The target is an N-acetyltransferase from Bacillota.

Target sequence: MIIINMPLKREYIRELLDQKTYEGIAYRFVKQESMKMYFEASEESERAASVAKAVIKKSELGPALFFMVEYVR

Starting antibody Fv, with heavy (HC) and light (LC) chains each numbered sequentially: VH: QVQLVQSGAEVKKPGASVKVSCKASGYTSTDYVIHWVRQAPGQGLEWMGYIDFEYGRTNYHQNFKDRVTMTRDTSISTAYMELSRLRSDDTAVYYCARNEQNSPPNGESSPWGQGTTVTVSS VL: DIVMSQSPSSLSASVGDRVTITCKSSQSLYFEAADKSVLAWYQQKPGKSPKLLIYWASTRASGVPDRFSGSGSGTDFTLTISSLQPEDFATYYCQQLLLLMTFGQGTKLEIK

The predicted pose of the binder on its target:
């Protein structure tokens, strides 16, 4: 499970990652609890968290946002 | 420890351009954002924009978007801010400041450059 | 954009005084994962770059005297200097980093 802690612009992050594949890893939005966005990844690993973080930072709005990405087994 | 070292003071005429450099030294990764902030004499801090160092993504404040260009050269760990069509109210000290995602500033990993004085006069 | 409003704009005080500066944000700066607000306080002396005093709203940066303290959460924040020293006469800025980078307009602290 990948958790993205995103205080702002959560719909933007959902559109960026949900049902998308990056570096061979497919992401699927599961749920949101407050600022936490839960995603399943086709590879359950720290690499999946790192790839998601990089995708956000490479995106148009990502560098403007304060967020954290974590992998929870 | 990362330090940011900026280029020297500049004196320009109205209508000219200025390009200020900001070089990171010490520990460097490319996973950071360089913000540019200016301060006119006796005034507050005015955010101009940022460049994401790794991917080169930029975001400019509306007041500068028509006149500012921010670039970087990852091979020499240097960011640049160019302001064109200078006018006298662009006279200010220009700072670069580093920010890392996932962390607030803590003094050691979020340094400010020493500032670059740009004077625009006829 | 997150607007930062600082009060007062200027303040005259004497050595030994207790000084309080306030900062209000147009949106909550709370970051749930850390249970803290993404708010910093800076000190700036003439001709110098800003120096970080406080981050996470209440955490003193390394080397900052304990007479400086930060408090507040969400939208309302306070910087307090408990016993003013001669070297504390400067301009103080609050700063948010939740979305982009925005500063308060500054508070100039002058000797009375």
């Amino acid at each position: 499970m990948i958790i993205i802690n995103m205080p702002l612009k959560r719909e933007y992050i959902r559109e960026l990652l949900d049902q998308k594949t990056y570096e061979g890893i497919a992401y699927r939005f599961v749920k949101q609890e407050s600022m936490k966005m839960y995603f399943e990844a086709s590879e359950e690993s720290e690499r999946a968290a790192s790839v998601a973080k990089a995708v956000i930072k490479k995106s148009e709005l990502g560098p403007a946002l304060f967020f954290m990405v974590e992998y929870v087994r | 420890q990362v330090q940011l070292v900026q280029s020297g003071a500049e004196v320009k005429k109205p209508g000219a351009s200025v390009k200020v450099s900001c070089k990171a030294s010490g520990y460097t990764s490319t996973d950071y954002v360089i913000h540019w902030v200016r301060q006119a004499p006796g005034q507050g801090l005015e955010w101009m924009g940022y460049i994401d160092f790794e991917y080169g993504r930029t975001n400019y404040h509306q007041n500068f978007k028509d006149r500012v260009t921010m670039t970087r050269d990852t091979s020499i760990s240097t960011a640049y801010m160019e302001l064109s069509r200078l006018r006298s109210d662009d006279t200010a000290v220009y700072y670069c400041a580093r920010n890392e995602q996932n962390s607030p500033p803590n003094g050691e990993s979020s340094p400010w450059g020493q500032g670059t004085t740009v004077t625009v006069s006829s | 954009d997150i607007v930062m409003s600082q009060s007062p704009s200027s303040l005259s005080a004497s050595v030994g005084d207790r000084v309080t500066i306030t900062c209000k944000s147009s949106q909550s700066l709370y970051f749930e994962a850390a249970d803290k607000s993404v708010l910093a306080w800076y000190q700036q002396k003439p001709g110098k770059s800003p120096k970080l005093l406080i981050y996470w709203a209440s955490t003193r940066a390394s080397g900052v005297p304990d007479r400086f303290s930060g408090s507040g959460s969400g939208t309302d924040f306070t910087l307090t200097i408990s016993s003013l020293q001669p070297e504390d006469f400067a301009t103080y800025y609050c700063q948010q980093l939740l979305l982009l980078m925005t500063f308060g307009q500054g508070t100039k602290l002058e000797i009375k």

All structures and binding effects here are computed predictions, not measurements.

## Round 1: LC L100G

LC L100G leaves predicted binding essentially unchanged, and the starting design remains the current lead. The leucine rests against target Ala64 and shares a backbone-to-backbone hydrogen bond with it. Glycine gives up the packing but keeps the bond, which suggests that the main chain matters more here than the side chain.

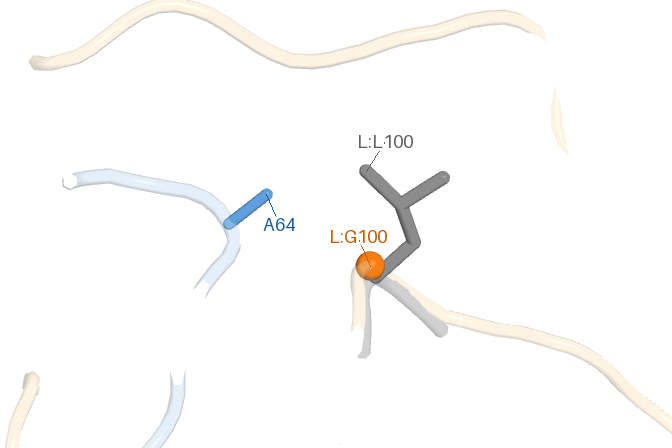
LC L100G beside target Ala64, with the old side chain in gray, the new residue in orange and the target in blue. The close-ups each come from a single predicted structure, whose polar contacts are dashed; the text counts only contacts that most of the models share.

## Round 2: HC P104M and LC A33W

Together, HC P104M and LC A33W are predicted to stabilize the complex, and both enter the current lead. HC Met104 packs against target Phe66, which the proline only grazes. LC Trp33 keeps the alanine's contact with target Asn5 and extends to Met68. Both larger side chains plausibly bury more nonpolar surface, though this round cannot divide the credit.

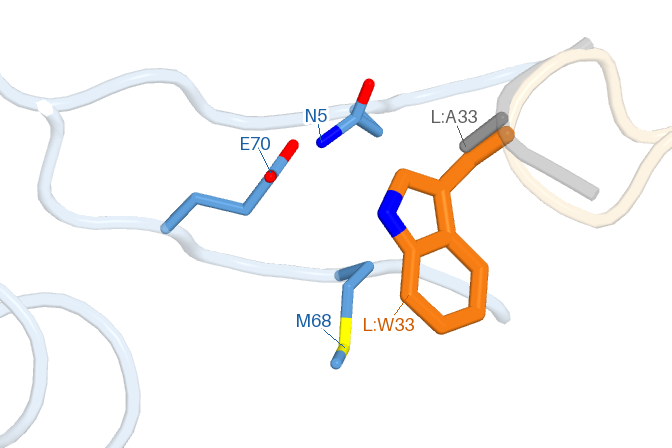
LC A33W with target Asn5, Met68 and Glu70.

## Round 3: LC W56L

With LC W56L the modelled interface deteriorates, so the tryptophan stays. Its indole lies against target Phe66, whereas leucine makes no lasting contact with the target. The smaller side chain probably cannot reach the phenyl ring from this position.

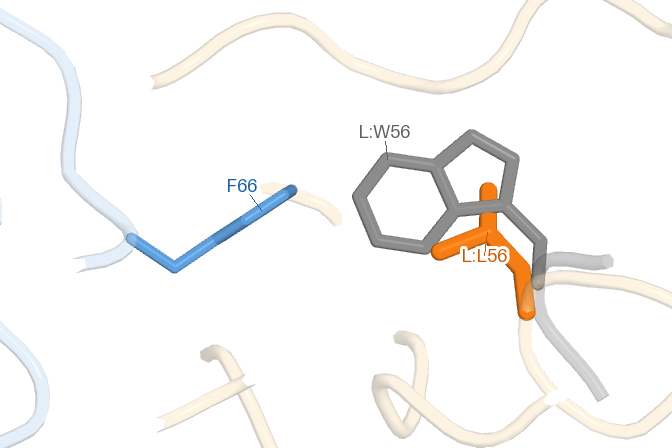
LC W56L with target Phe66.

## Round 4: HC R57K and HC Q101W

The variant carrying HC R57K and HC Q101W is predicted to bind worse and is set aside. HC Arg57 donates a hydrogen bond to the backbone of target Lys58, while the substituted lysine only leans on that residue. HC Trp101 keeps the glutamine's contact with target Lys57 and adds Lys53 and Phe67. The extra packing may not repay the lost bond, or the indole may itself fit poorly.

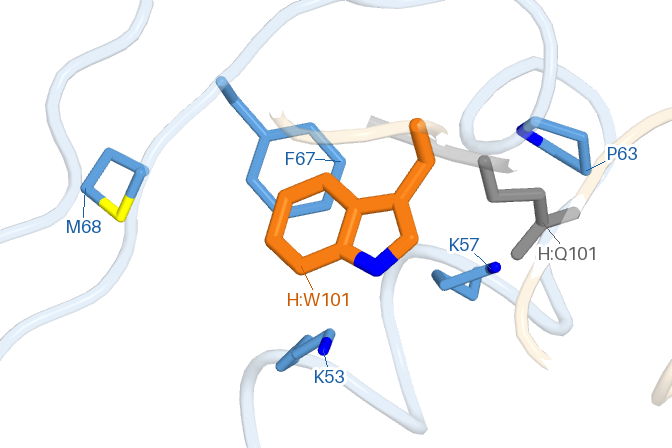
HC Q101W among target Lys53, Lys57, Pro63, Phe67 and Met68.

## Round 5: HC Q101T and LC L97I

Pairing HC Q101T with LC L97I makes little difference to predicted binding, and neither is kept. HC Thr101 hydrogen-bonds to target Lys57 where the glutamine packs against it, and LC Ile97 makes fuller contact with target Phe66. However, the backbone bond from LC Leu98 to target Phe66 disappears, as does the contact of LC Leu99 with target Ala64. The gains and losses may cancel.

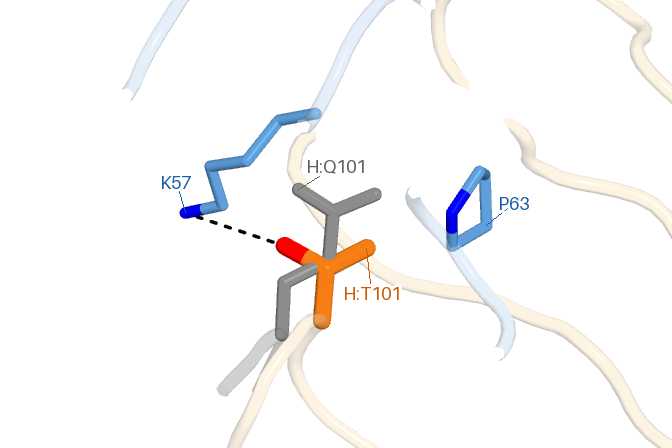
HC Q101T with target Lys57 and Pro63.

## Round 6: HC Y50W and LC L98Y

HC Y50W with LC L98Y is predicted to impair binding, and the current lead stands. HC Trp50 still covers target Pro63 and Ala64 but lacks the tyrosine's hydrogen bond to the Ala64 backbone. LC Tyr98 still meets target Pro7 and Leu8 but loses the backbone bond with Phe66. HC Asp52 also leaves target Pro63. The added bulk seems to disturb hydrogen-bond geometry, and either mutation could be responsible.

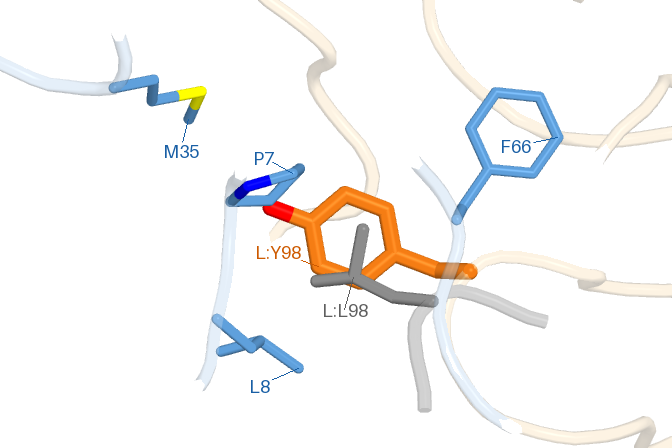
LC L98Y with target Pro7, Leu8, Met35 and Phe66.

## Round 7: HC S103T and LC M101L

HC S103T with LC M101L is predicted to improve binding, and the current lead takes on both. Serine and threonine at HC 103 only brush target Phe66, and neither residue at LC 101 holds a steady target contact. The contacts do not explain this gain.

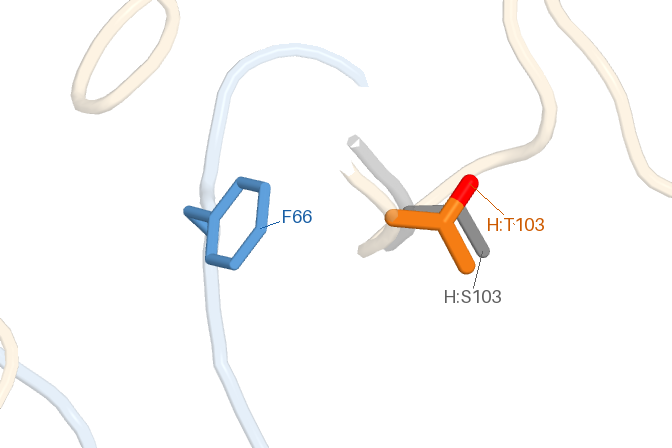
HC S103T near target Phe66.

## Round 8: HC Y50N

On making HC Y50N, the modelled interface improves, and the mutation joins the current lead. The tyrosine covers target Pro63 and Ala64 and bonds to the Ala64 backbone, whereas asparagine bonds to the Pro63 backbone. New packing appears elsewhere: HC Arg57 meets target Pro63, LC Leu97 meets target Phe66, and LC Leu99 meets target Lys9. A compact polar residue may let the surrounding loops settle closer while still satisfying the target's main chain.

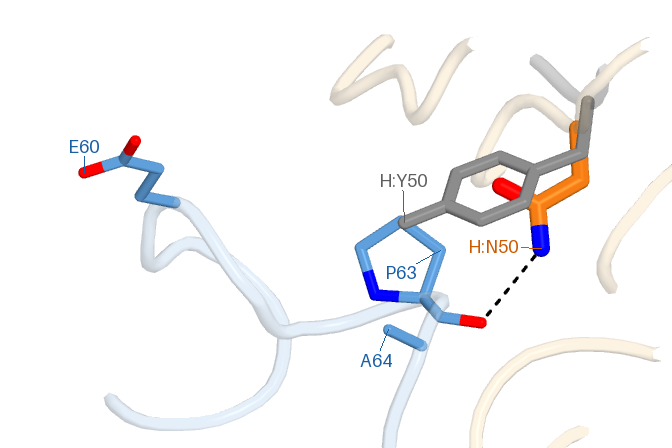
HC Y50N with target Glu60, Pro63 and Ala64.

## Round 9: HC T103D and LC Y30F

A design with HC T103D and LC Y30F is predicted to bind about as well as the current lead and does not replace it. HC Asp103 loses the threonine's faint contact with target Phe66. LC Tyr30 skims target Pro7 and Met35, and phenylalanine skims only Met35. Both positions appear peripheral, which may be why these mutations are tolerated.

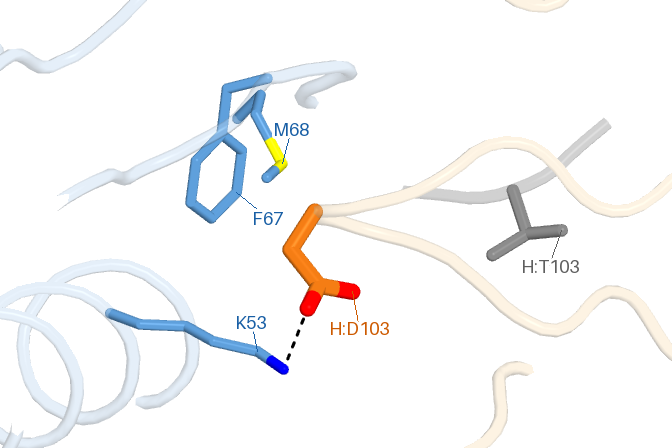
HC T103D near target Lys53, Phe67 and Met68, with the old binder overlaid on the new pose.

## Round 10: HC D31E and HC R57F

Combining HC D31E and HC R57F is predicted to destabilize the complex severely, and both are dropped. HC Asp31 forms salt bridges with target Lys53 and Lys57, but glutamate keeps only the latter. HC Phe57 contacts target Lys58 and Pro63, giving up the arginine's hydrogen bond to the Ser59 backbone and its packing with Ser59 and Glu60. The bridge from HC Glu54 to target Lys57 also breaks. The combined damage to this polar network is the likely cause.

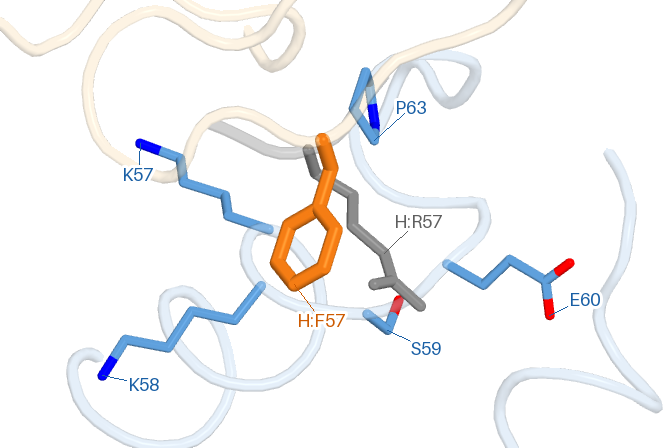
HC R57F with target Lys57, Lys58, Ser59, Glu60 and Pro63.

## Round 11: HC Y55Q and HC Q101M

HC Y55Q and HC Q101M yield a design that is predicted to bind worse, so neither carries forward. HC Tyr55 lies along target Lys57 and Lys58, while glutamine reaches only Lys58. HC Met101 preserves its position's contact with target Lys57, but HC Glu54 loses its salt bridge to that lysine. An aromatic ring suits the aliphatic stems of lysines, so its removal is a plausible cause, although the methionine may contribute.

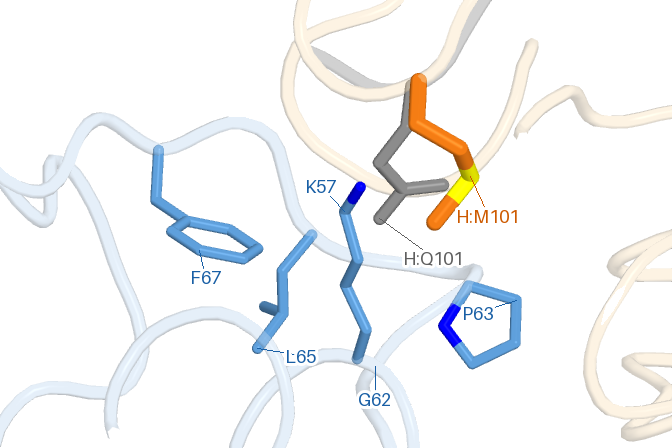
HC Q101M with target Lys57, Gly62, Pro63, Leu65 and Phe67.

## Round 12: LC L97Y

LC L97Y is predicted to impair binding, and the leucine is retained. Either side chain sits against target Phe66, but with tyrosine present, HC Met104 no longer does. Space around Phe66 appears limited, so enlarging one partner may displace another.

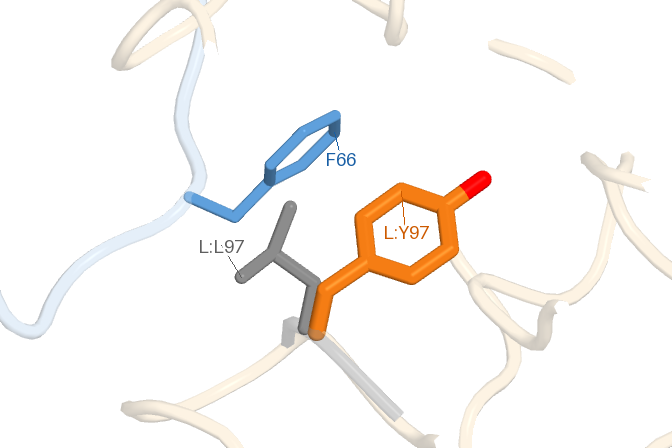
LC L97Y with target Phe66.

## Round 13: HC T103D and LC W33A

With HC T103D and LC W33A, the modelled interface deteriorates, leaving the current lead in place. LC Ala33 keeps target Asn5 but loses Met68, and HC Asp103 only grazes target Phe66 and Phe67. HC Met104 and LC Leu97 both come away from target Phe66. Since T103D is tolerated alongside Y30F in round 9, the missing tryptophan is the likelier cause.

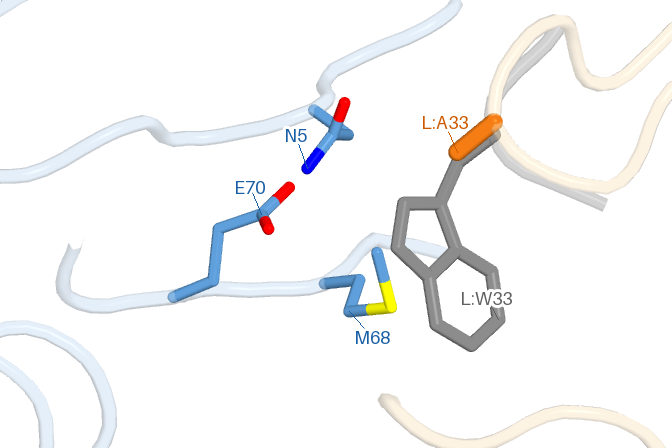
LC W33A with target Asn5, Met68 and Glu70.

## Round 14: LC W33G

LC W33G alone is predicted to destabilize the complex greatly and is discarded. The indole's packing against target Asn5 and Met68 shrinks to a glancing contact with Asn5. LC Leu97 also loses target Phe66, and LC Leu99 loses target Lys9. This round isolates the position and suggests that the tryptophan both covers its own patch and helps seat the rest of the LC.

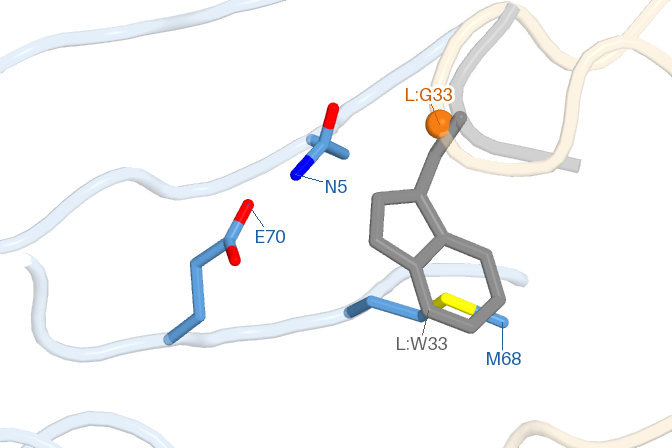
LC W33G with target Asn5, Met68 and Glu70.

## Round 15: HC D52I

The HC D52I variant is predicted to bind worse, so the aspartate remains. Both residues touch target Pro63, and the differences lie elsewhere. Target Lys57 loses its salt bridge with HC Glu54 and its packing with HC Tyr55, while LC Leu97 slips off target Phe66. The aspartate may help hold its loop in a shape that a branched hydrophobic residue does not support.

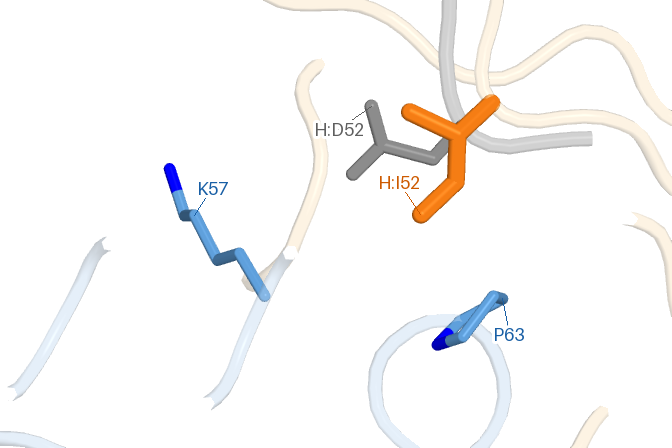
HC D52I with target Lys57 and Pro63.

## Round 16: HC D52I and HC Y55D

When HC D52I is joined by HC Y55D, the modelled interface deteriorates sharply, and neither is adopted. HC Ile52 still touches target Pro63, but HC Asp55 abandons target Lys57 and Lys58. HC Asn50 loses its hydrogen bond and HC Glu54 its salt bridge. HC Arg57 shifts from target Ser59 toward Lys57 and Lys58, and LC Phe31 gains target Met68, evidently without compensating. The larger drop than in round 15 suggests that a negative charge cannot replace the ring, even beside lysines.

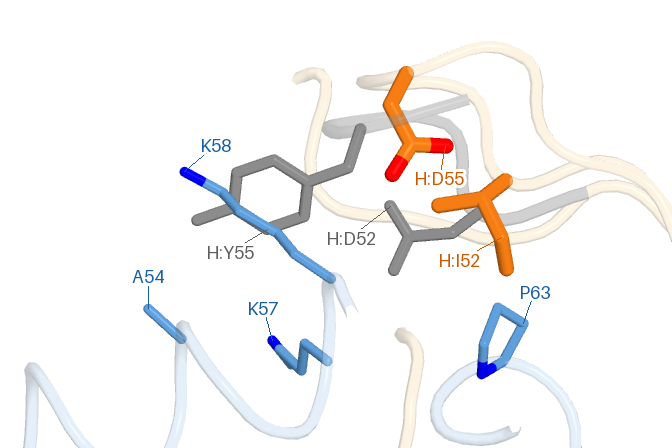
HC Y55D and HC D52I with target Ala54, Lys57, Lys58 and Pro63.

## Round 17: HC N50Y and LC W33D

HC N50Y plus LC W33D is predicted to bind far worse than the current lead, which is retained. HC Tyr50 regains its earlier contacts with target Pro63 and Ala64, undoing the mutation favored in round 8. LC Asp33 keeps target Asn5, loses Met68 and brings a negative charge close to Glu70. HC Asp52, LC Leu97 and LC Leu99 lose target Pro63, Phe66 and Lys9, respectively. Both mutations probably contribute, with charge repulsion perhaps adding to the lost packing.

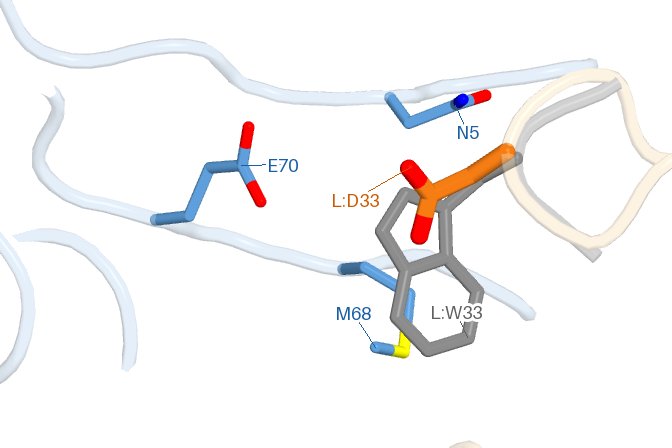
LC W33D with target Asn5, Met68 and Glu70.

## Round 18: HC T103I and LC E32Y

Introducing HC T103I and LC E32Y is predicted to impair binding heavily, and both are left out. HC Ile103, like the threonine, has only marginal contact with target Phe66, but neighboring HC Met104 loses its hold on that ring. LC Tyr32 keeps the glutamate's contact with target Met35 and adds Lys36. Removing an acid near a lysine may be costly, but the contacts do not fully explain so large a drop.

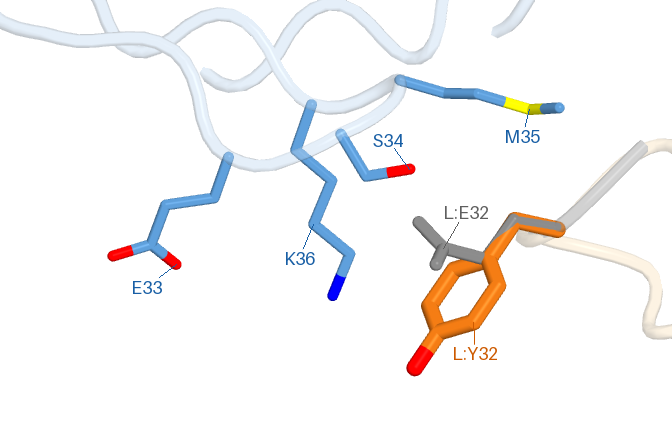
LC E32Y with target Glu33, Ser34, Met35 and Lys36.

## The final design and what the predictions favor

The best design is the one from round 8, which is predicted to bind far better than the start and has a confidently modelled interface. It carries HC Y50N, S103T and P104M, with LC A33W and M101L.

Final sequence: VH: QVQLVQSGAEVKKPGASVKVSCKASGYTSTDYVIHWVRQAPGQGLEWMGNIDFEYGRTNYHQNFKDRVTMTRDTSISTAYMELSRLRSDDTAVYYCARNEQNTMPNGESSPWGQGTTVTVSS VL: DIVMSQSPSSLSASVGDRVTITCKSSQSLYFEWADKSVLAWYQQKPGKSPKLLIYWASTRASGVPDRFSGSGSGTDFTLTISSLQPEDFATYYCQQLLLLLTFGQGTKLEIK

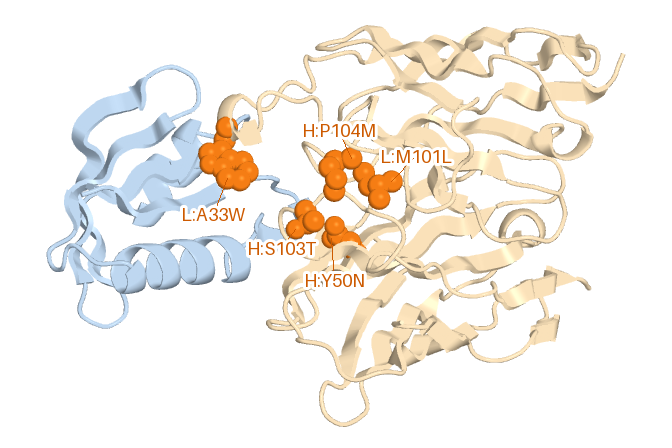
The final complex, with the target in pale blue, the binder in pale orange and side chains that differ from the start as orange spheres.

The predictions favor a snug nonpolar enclosure for target Phe66, built from LC Phe31, Val38, Trp56 and Leu97 together with HC Met104. Beside it, LC Leu98 and Leu100 make backbone hydrogen bonds with target Phe66 and Ala64, respectively, and the side chain at LC 100 appears dispensable. A large aromatic at LC 33, covering target Asn5 and Met68, is among the clearest preferences.

On the HC side, the models favor polar partners. HC Asp31 and Glu54 supply acids for the patch formed by target Lys53 and Lys57, and HC Tyr55 lays a ring along target Lys57 and Lys58. HC Arg57 and the compact HC Asn50 donate hydrogen bonds to the target backbone, and aspartate is preferred to isoleucine at HC 52.

The predictions argue against shrinking LC Trp33 or Trp56, crowding target Phe66 from LC 97, or replacing HC Tyr55 with an acid. More tentatively, since the evidence comes from paired mutations, they also disfavor an acid near target Glu70 and bulky aromatics that cost the binder a hydrogen bond to the target backbone.